Mutating a minibinder against an Asp23/Gls24 family protein

Target, an Asp23/Gls24 family envelope stress response protein from Novibacillus thermophilus: MKTMEHQDWTPFDQTALGTVEIAPEVIEFIAGTAALDVEGVHALSGGFVGDIQEKLGRKNVRKGIRVRIGDQEVEVALSVIMVYGSSIPRVANELQHKVKQSIETMTSLTVKRVNVYVTGVAWDK

Starting binder, 78 residues: SNPPIIVYLPLVVIRKEGDKYTLHAYEIEYEVNEDLSMTKKGINLKLEIKGLSEEEVEDLVKFLKEKGMEDRIIRIDN

Predicted starting complex, target first:
Amino acid sequence: MKTMEHQDWTPFDQTALGTVEIAPEVIEFIAGTAALDVEGVHALSGGFVGDIQEKLGRKNVRKGIRVRIGDQEVEVALSVIMVYGSSIPRVANELQHKVKQSIETMTSLTVKRVNVYVTGVAWDK
Amino acid sequence: SNPPIIVYLPLVVIRKEGDKYTLHAYEIEYEVNEDLSMTKKGINLKLEIKGLSEEEVEDLVKFLKEKGMEDRIIRIDN
């Protein structure tokens, strides 16, 4: 068996000067990681209405984090399961600060809005 | 300035209508103020399901309780 390899190895560089666009999934990952670090957040989940629809056998496309990317701005919607006894306004305020800071540090986008949907309550976290 | 903080809380109303039940799922919109109080801004109907049997209602109520949302369910029997 023969292996054909070039005598010179050249790294393939994608050095073309182009526009870098931020995929919504990248923003979702940044937001999710920041949100799960907030005290009082148990988990991210699908929406409350969607959970009811799934229980009844209806098709539901659910995400715990939804983003809308506009002209250098982003809106974020977070569906969260809260830790029992947590203050909703405190957690929502902390969520806004952490998510906004993380997105704006790692991207050029400005966070226009962070909406919080409470979809459940859990005892442990 | 900071963007507004909007929180949505669920509310499920289950009403008996004859031998069947109707479920309405709402999202109650709140704005979080600087002092961390919340001001109700609106109520949005997001889901209406008619013709539920009692068994289906009990299954849904159990499901919602398992999600820790017991305090967000209102039942109205005629």

The site centred on the target's Asn115–Val118 strand, which paired with the binder's first strand. On one side, a target helix presented Ile88, Pro89, Ala92, Asn93 and Gln96. On the other, target Phe48, Val49, Ile52 and Leu56 formed a hydrophobic patch, bordered by Asp51 and Lys55, that met the binder's third strand and helix. All structures here, and every rise or fall in affinity, were computed rather than measured.

Trial 1. Tyr8Met/Leu47Asn lowered predicted affinity. In the binder's first strand, Met8 kept the backbone hydrogen bonds and touched target Tyr117 but lost Asn115. In the third, Leu47 had covered target Val49, Ile52 and Gln53, whereas polar Asn47 reached only Val49. Either loss could have contributed.

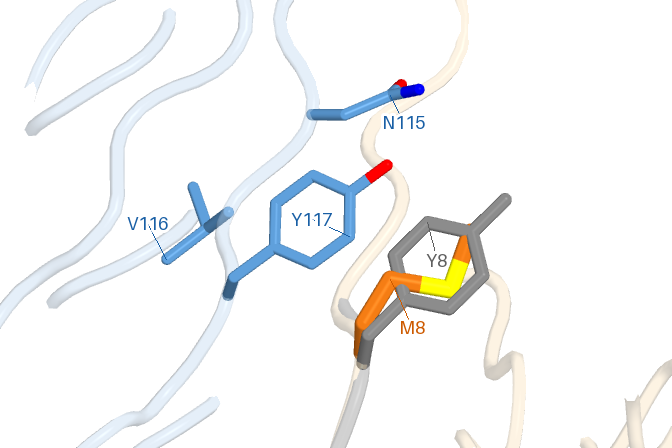
Tyr8Met beside target Asn115, Val116 and Tyr117, with the old side chain gray, the new one orange and target residues blue. Each close-up shows one of several predicted models, with close polar atoms joined by dashes; only those that persist from model to model count as bonds in the text.

Trial 2. With Tyr8Lys/Phe63Asp, predicted affinity was much lower, and the binder could not be placed reliably. Both aromatic rings gave way to charges. Phe63, on the binder's helix, had rested against target Asp51 and Lys55, and the former might repel an aspartate.

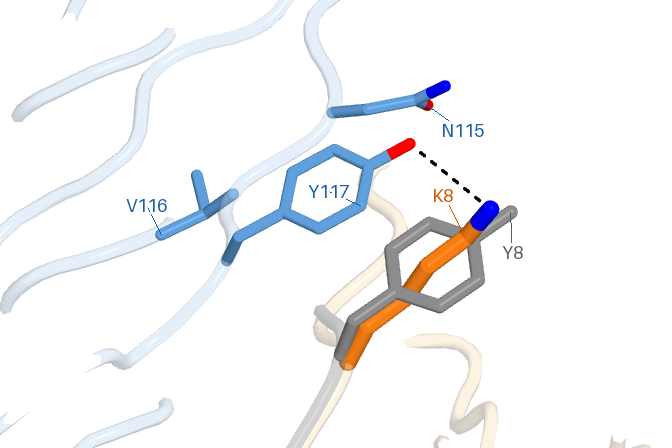
Tyr8Lys with target Asn115, Val116 and Tyr117.

Trial 3. Leu47Trp/Phe63Arg raised predicted affinity and became the best design so far. Trp47 kept target Val49 and Gln53 and exchanged Ile52 for Leu56, its broad ring plausibly suiting this hydrophobic surface. Arg63 only grazed target Asp51, while binder Glu56 gained a salt bridge to target Lys55. Neither mutation was tested alone.

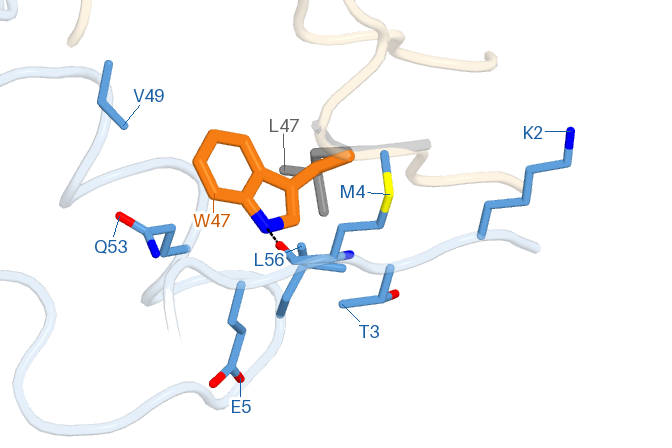
Leu47Trp with target residues including Val49, Gln53 and Leu56.

Trial 4. Predicted affinity fell sharply with Val7Ile/Leu52Ala. In the pairing strand, Ile7 added target Ala92 to the existing Ile88 contact, while Ala52 lost a marginal touch on target Lys55. Binder Val12, Met38 and Trp47 each lost a hydrophobic contact, suggesting a wider disturbance of the packing.

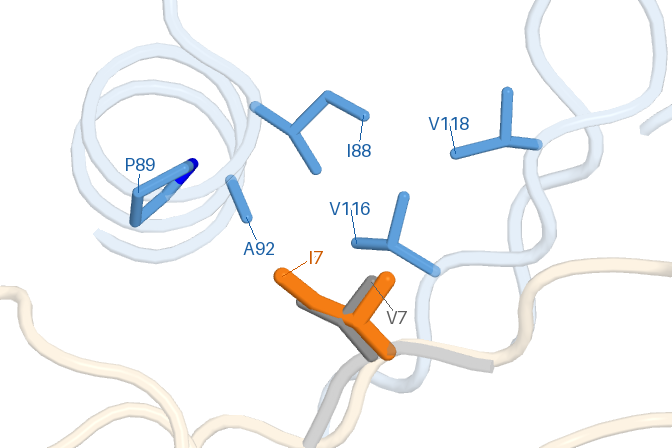
Val7Ile with target Ile88, Pro89 and Ala92.

Trial 5. Thr22Val/Ile49Val/Val57Ala gave much higher predicted affinity, and all three were carried forward. Binder positions 22 and 57 made no lasting target contact, and the binder's shorter Val49 kept target Leu56 but released Lys55. Binder Ala25 now met target Val49, and binder Leu60 met target Ile52. The binder may have settled better onto the patch, though the contacts hardly explain so large a gain.

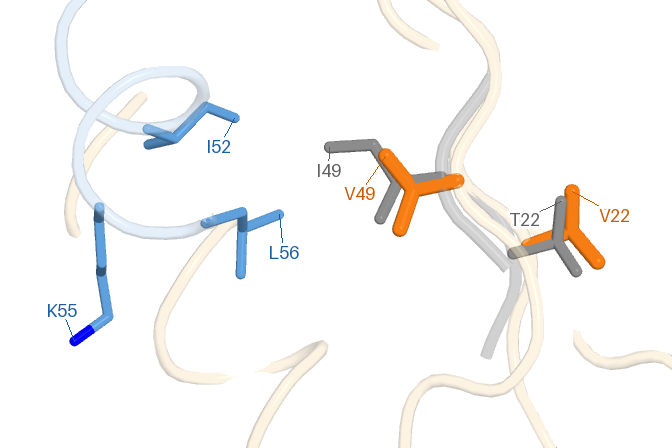
Ile49Val and Thr22Val with target Ile52, Lys55 and Leu56.

Trial 6. Pro4Trp/Tyr8Trp/Leu9Asp left predicted affinity far lower, with no dependable model of the complex. Pro4 had hydrogen-bonded through its backbone to target Gln96, and Leu9 had packed against target Val118. A charge in that hydrophobic spot was probably costly, but either bulky tryptophan could also have interfered.

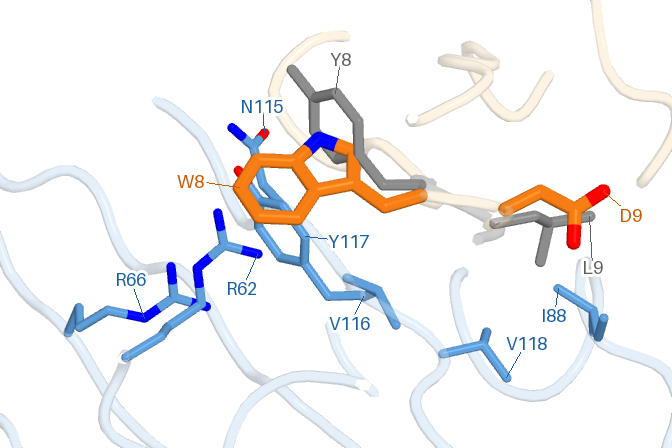
Tyr8Trp and Leu9Asp, laid onto the earlier design's pose, with target Ile88 and Asn115 through Val118.

Trial 7. Trp47Ile/Arg63Phe lowered predicted affinity greatly. In the best design so far, Trp47 spanned target Val49, Ile52, Gln53 and Leu56; the smaller isoleucine missed Leu56. Arg63 had come to lie against target Ile52 and Lys55, and phenylalanine traded Ile52 for Asp51. Removing a like-charge pairing with Lys55 apparently did not offset the reduced hydrophobic coverage.

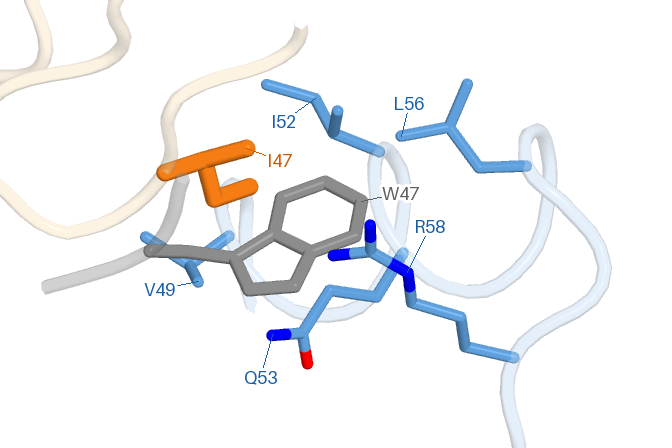
Trp47Ile with target Val49, Ile52, Gln53 and Leu56.

Trial 8. Predicted affinity was far lower for Tyr8Arg/Ala25Ser, and the binding mode was uncertain. Arginine replaced the ring lying on target Asn115 and Tyr117, while serine put a hydroxyl where the second strand touched target Val49. Both may have been too polar for their surroundings.

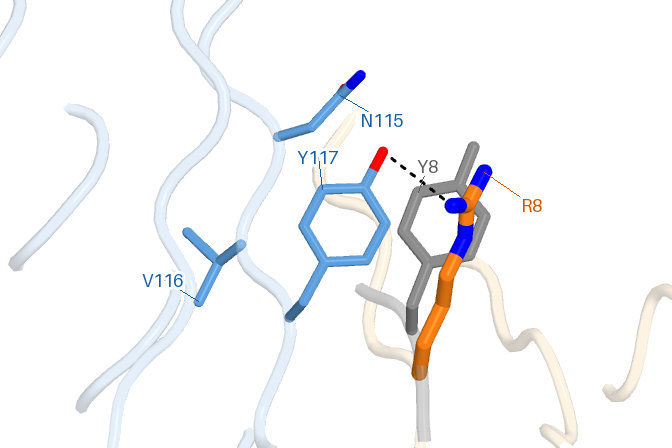
Tyr8Arg with target Asn115, Val116 and Tyr117.

Trial 9. Glu27Val/Lys46Arg resulted in lower predicted affinity. Valine removed the second strand's salt bridge to target Arg62 and its packing on target Tyr117, a likely cost. Lys46 had sat near the like-charged Arg62, whereas Arg46 merely brushed Tyr117. A new salt bridge from binder Asp59 to target Lys55 did not compensate.

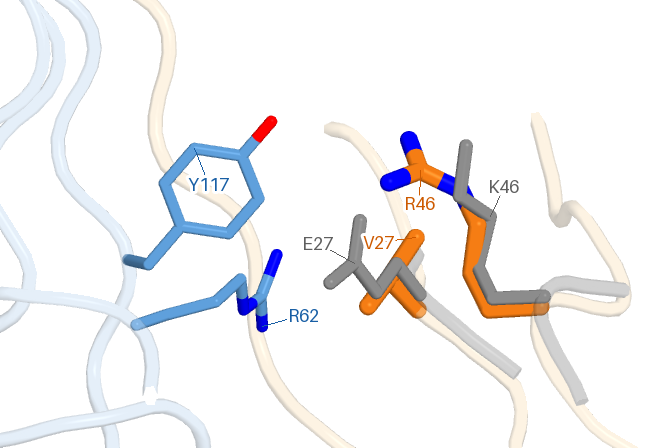
Lys46Arg and Glu27Val with target Arg62 and Tyr117.

Trial 10. A large drop in predicted affinity followed Val12Ile/Arg63Ile. Ile12 touched target Phe48 just as valine had, but Ile63 lost target Ile52 and Lys55 and scarcely reached Asp51. Arginine's long aliphatic stem may have supplied packing that a short, branched side chain could not.

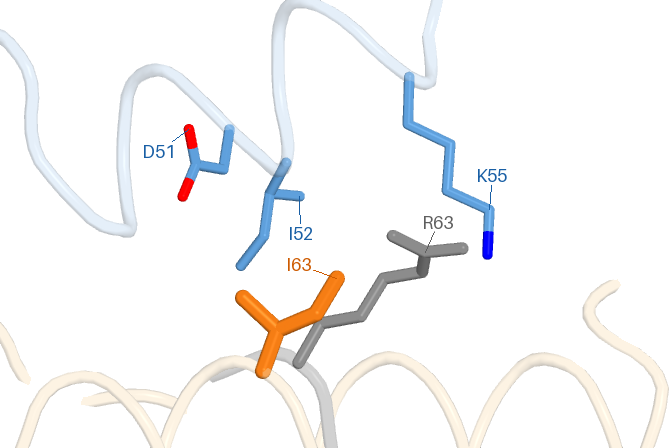
Arg63Ile with target Asp51, Ile52 and Lys55.

Trial 11. For Ala25Pro/Lys67Arg, predicted affinity was much lower. On the binder's helix, Arg67 preserved the salt bridge to target Asp51 and exchanged a hydrogen bond to the Phe48 backbone for bonds to Gly46 and Thr119. Pro25, however, lost target Val49 and, lacking an amide hydrogen, may have disrupted the binder's sheet.

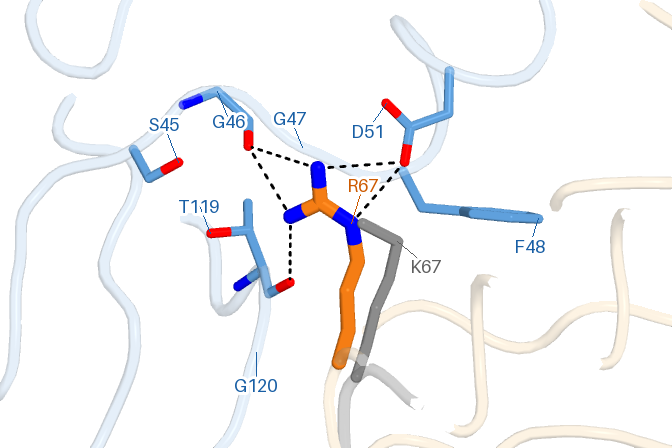
Lys67Arg with target Gly46, Phe48, Asp51 and Thr119.

Trial 12. Leu60Glu/Leu64Arg made predicted affinity far lower. On the binder's helix, Leu60 had packed against target Ile52, and Leu64 against Phe48, Val49 and Ile52. Neither charged replacement held a target contact, consistent with this face needing to be hydrophobic.

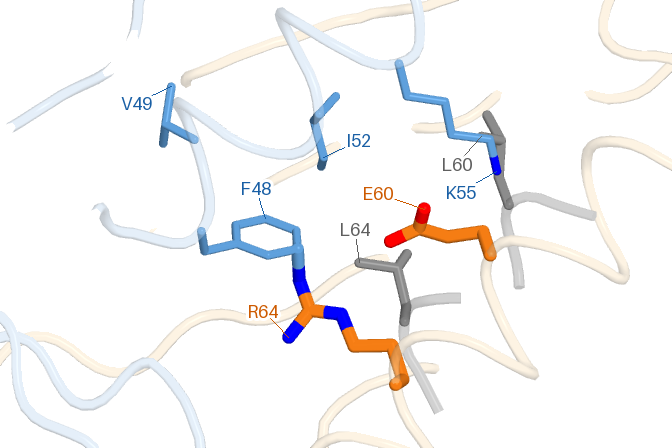
Leu64Arg and Leu60Glu with target Phe48, Val49, Ile52 and Lys55.

Trial 13. Predicted affinity was higher with Asp19Gly/Lys46Tyr, which became the best design so far. Loop position 19 stayed clear of the target. Tyr46 packed against target Val49 and Arg62, replacing a like-charge encounter with an aromatic surface suited to both. That seems the likelier cause, although it was not isolated, and binder Asp59 also gained a salt bridge to target Lys55.

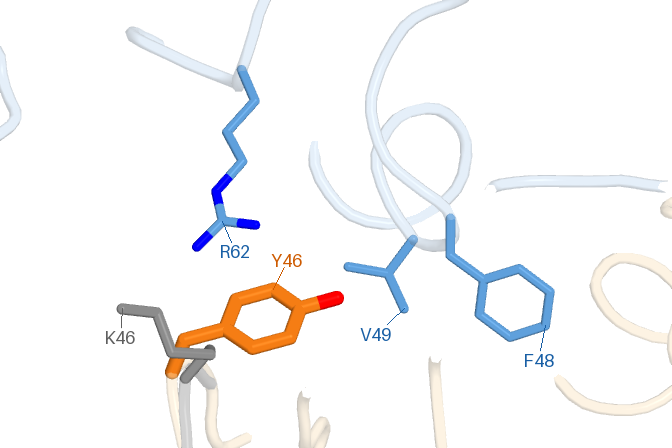
Lys46Tyr with target Phe48, Val49 and Arg62.

Trial 14. Lys67Trp/Met69Tyr brought a steep fall in predicted affinity. Trp67 reached target Gly47 and Ile81 but gave up the Asp51 salt bridge. In the following loop, Tyr69 stayed on target Phe48 and added hydrogen bonds to the target backbone. Binder Val7, Ala25 and Arg63 lost packing, so the larger rings may have unsettled the fit.

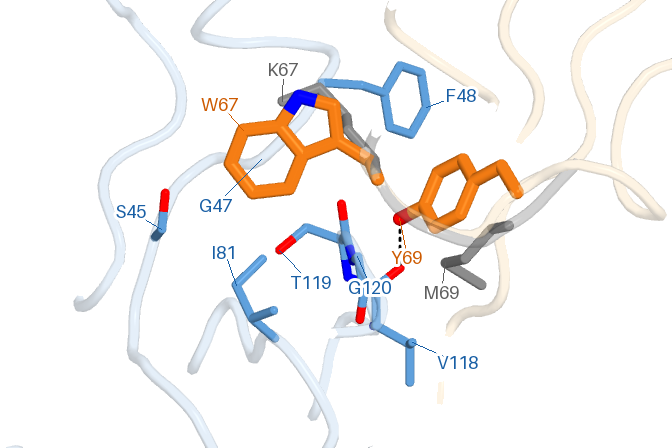
Lys67Trp and Met69Tyr with target Gly47, Phe48, Ile81 and Val118 through Gly120.

Trial 15. With Leu36Asn/Gly68Leu/Ile73Glu, predicted affinity ended up much lower. In the third strand, Asn36 kept target Pro89 but lost Asn93. The other two positions lost only faint contacts, with target Val121 and Phe48 respectively. These small changes explain little, and strain within the binder may have contributed.

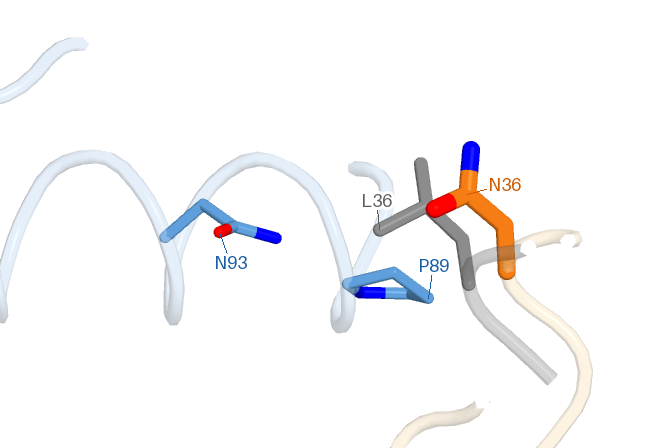
Leu36Asn with target Pro89 and Asn93.

Trial 16. Met38Leu/Asn44Glu/Trp47Leu, all in the third strand, sent predicted affinity far lower. Leu38 retained target Pro89 but not Ile88, and position 44 stayed off the interface. Leu47 lost target Val49 and Leu56, and binder Leu64 lost Val49 and Ile52 of the target. As in trial 7, a smaller residue at 47 accompanied thinner coverage of the patch.

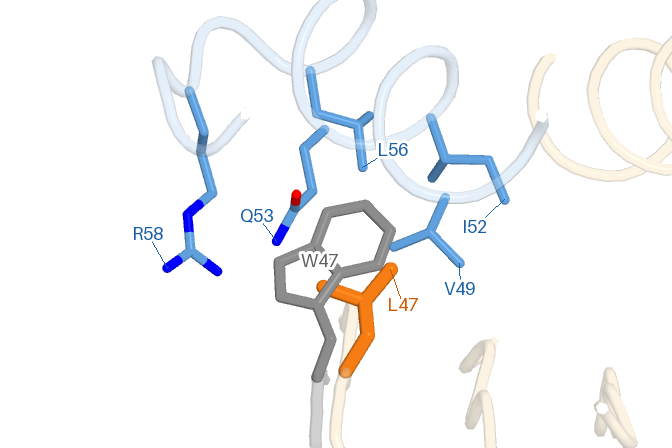
Trp47Leu with target Val49, Ile52, Gln53 and Leu56.

Trial 17. Predicted affinity was considerably lower for Pro3Asn/Tyr46Leu. Near the binder's N-terminus, Pro3 had nestled against target Gln96, Lys100, Lys112 and Arg113; asparagine made only a hydrogen bond to the Lys112 backbone. Leu46 lost target Val49 and hardly touched Arg62. Both rings seem to have supplied useful packing.

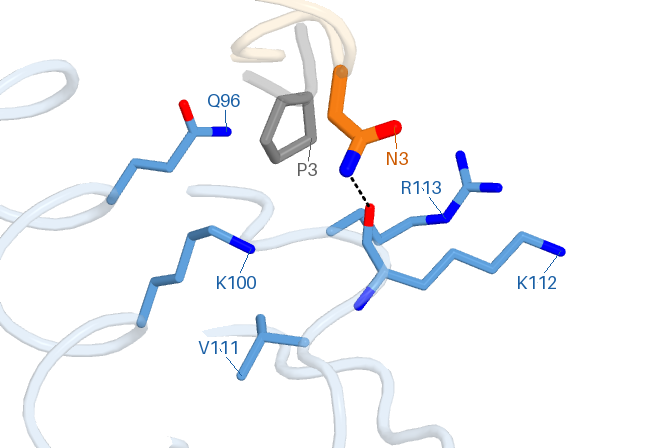
Pro3Asn with target Gln96, Lys100, Lys112 and Arg113.

Trial 18. Val7Phe/Tyr8Leu gave far lower predicted affinity and no trustworthy binding mode. Phenylalanine may have crowded target Ile88, while leucine removed the aromatic partner of target Tyr117, either of which could have upset the strand pairing.

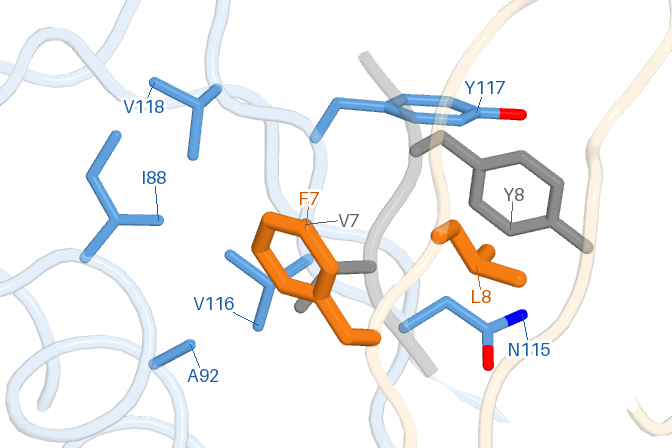
Tyr8Leu and Val7Phe with target Ile88, Ala92, Asn115 and Tyr117.

The best design overall came from trial 13 and carried Asp19Gly/Thr22Val/Lys46Tyr/Leu47Trp/Ile49Val/Val57Ala/Phe63Arg. Its predicted affinity was much higher than the starting binder's, and its interface was modelled with confidence.

Final binder: SNPPIIVYLPLVVIRKEGGKYVLHAYEIEYEVNEDLSMTKKGINLYWEVKGLSEEEAEDLVKRLKEKGMEDRIIRIDN

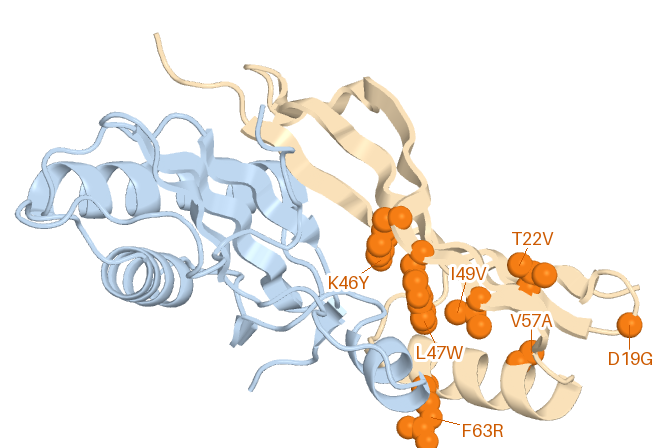
The final complex, with the target pale blue, the binder pale orange and side chains that differ from the start as orange spheres.

For this target, the predictions favored a binder strand that pairs through residues 6 and 8 with target Val116 and Val118, carrying tyrosine at 8 and modest hydrophobic side chains at 7 and 9. Every variant lacking Tyr8 fared worse, though each had other mutations too. Alongside the strand, the predictions favored keeping binder Pro3 by target Gln96, and binder Leu36 and Met38 against target Pro89.

Over the target's Phe48–Leu56 patch, they favored broad aromatic side chains at binder positions 46 and 47, leucines at 60 and 64, alanine at 25 and the long arginine at 63. Charges were best placed around the rim, with binder Glu27, Asp59 and Lys67 meeting target Arg62, Lys55 and Asp51 respectively. Judging from these combined mutations, the things to avoid were charges in the hydrophobic contacts, smaller residues at 46 and 47, proline at 25, and extra bulk at 7, 67 or 69 that adds local contacts while loosening packing elsewhere.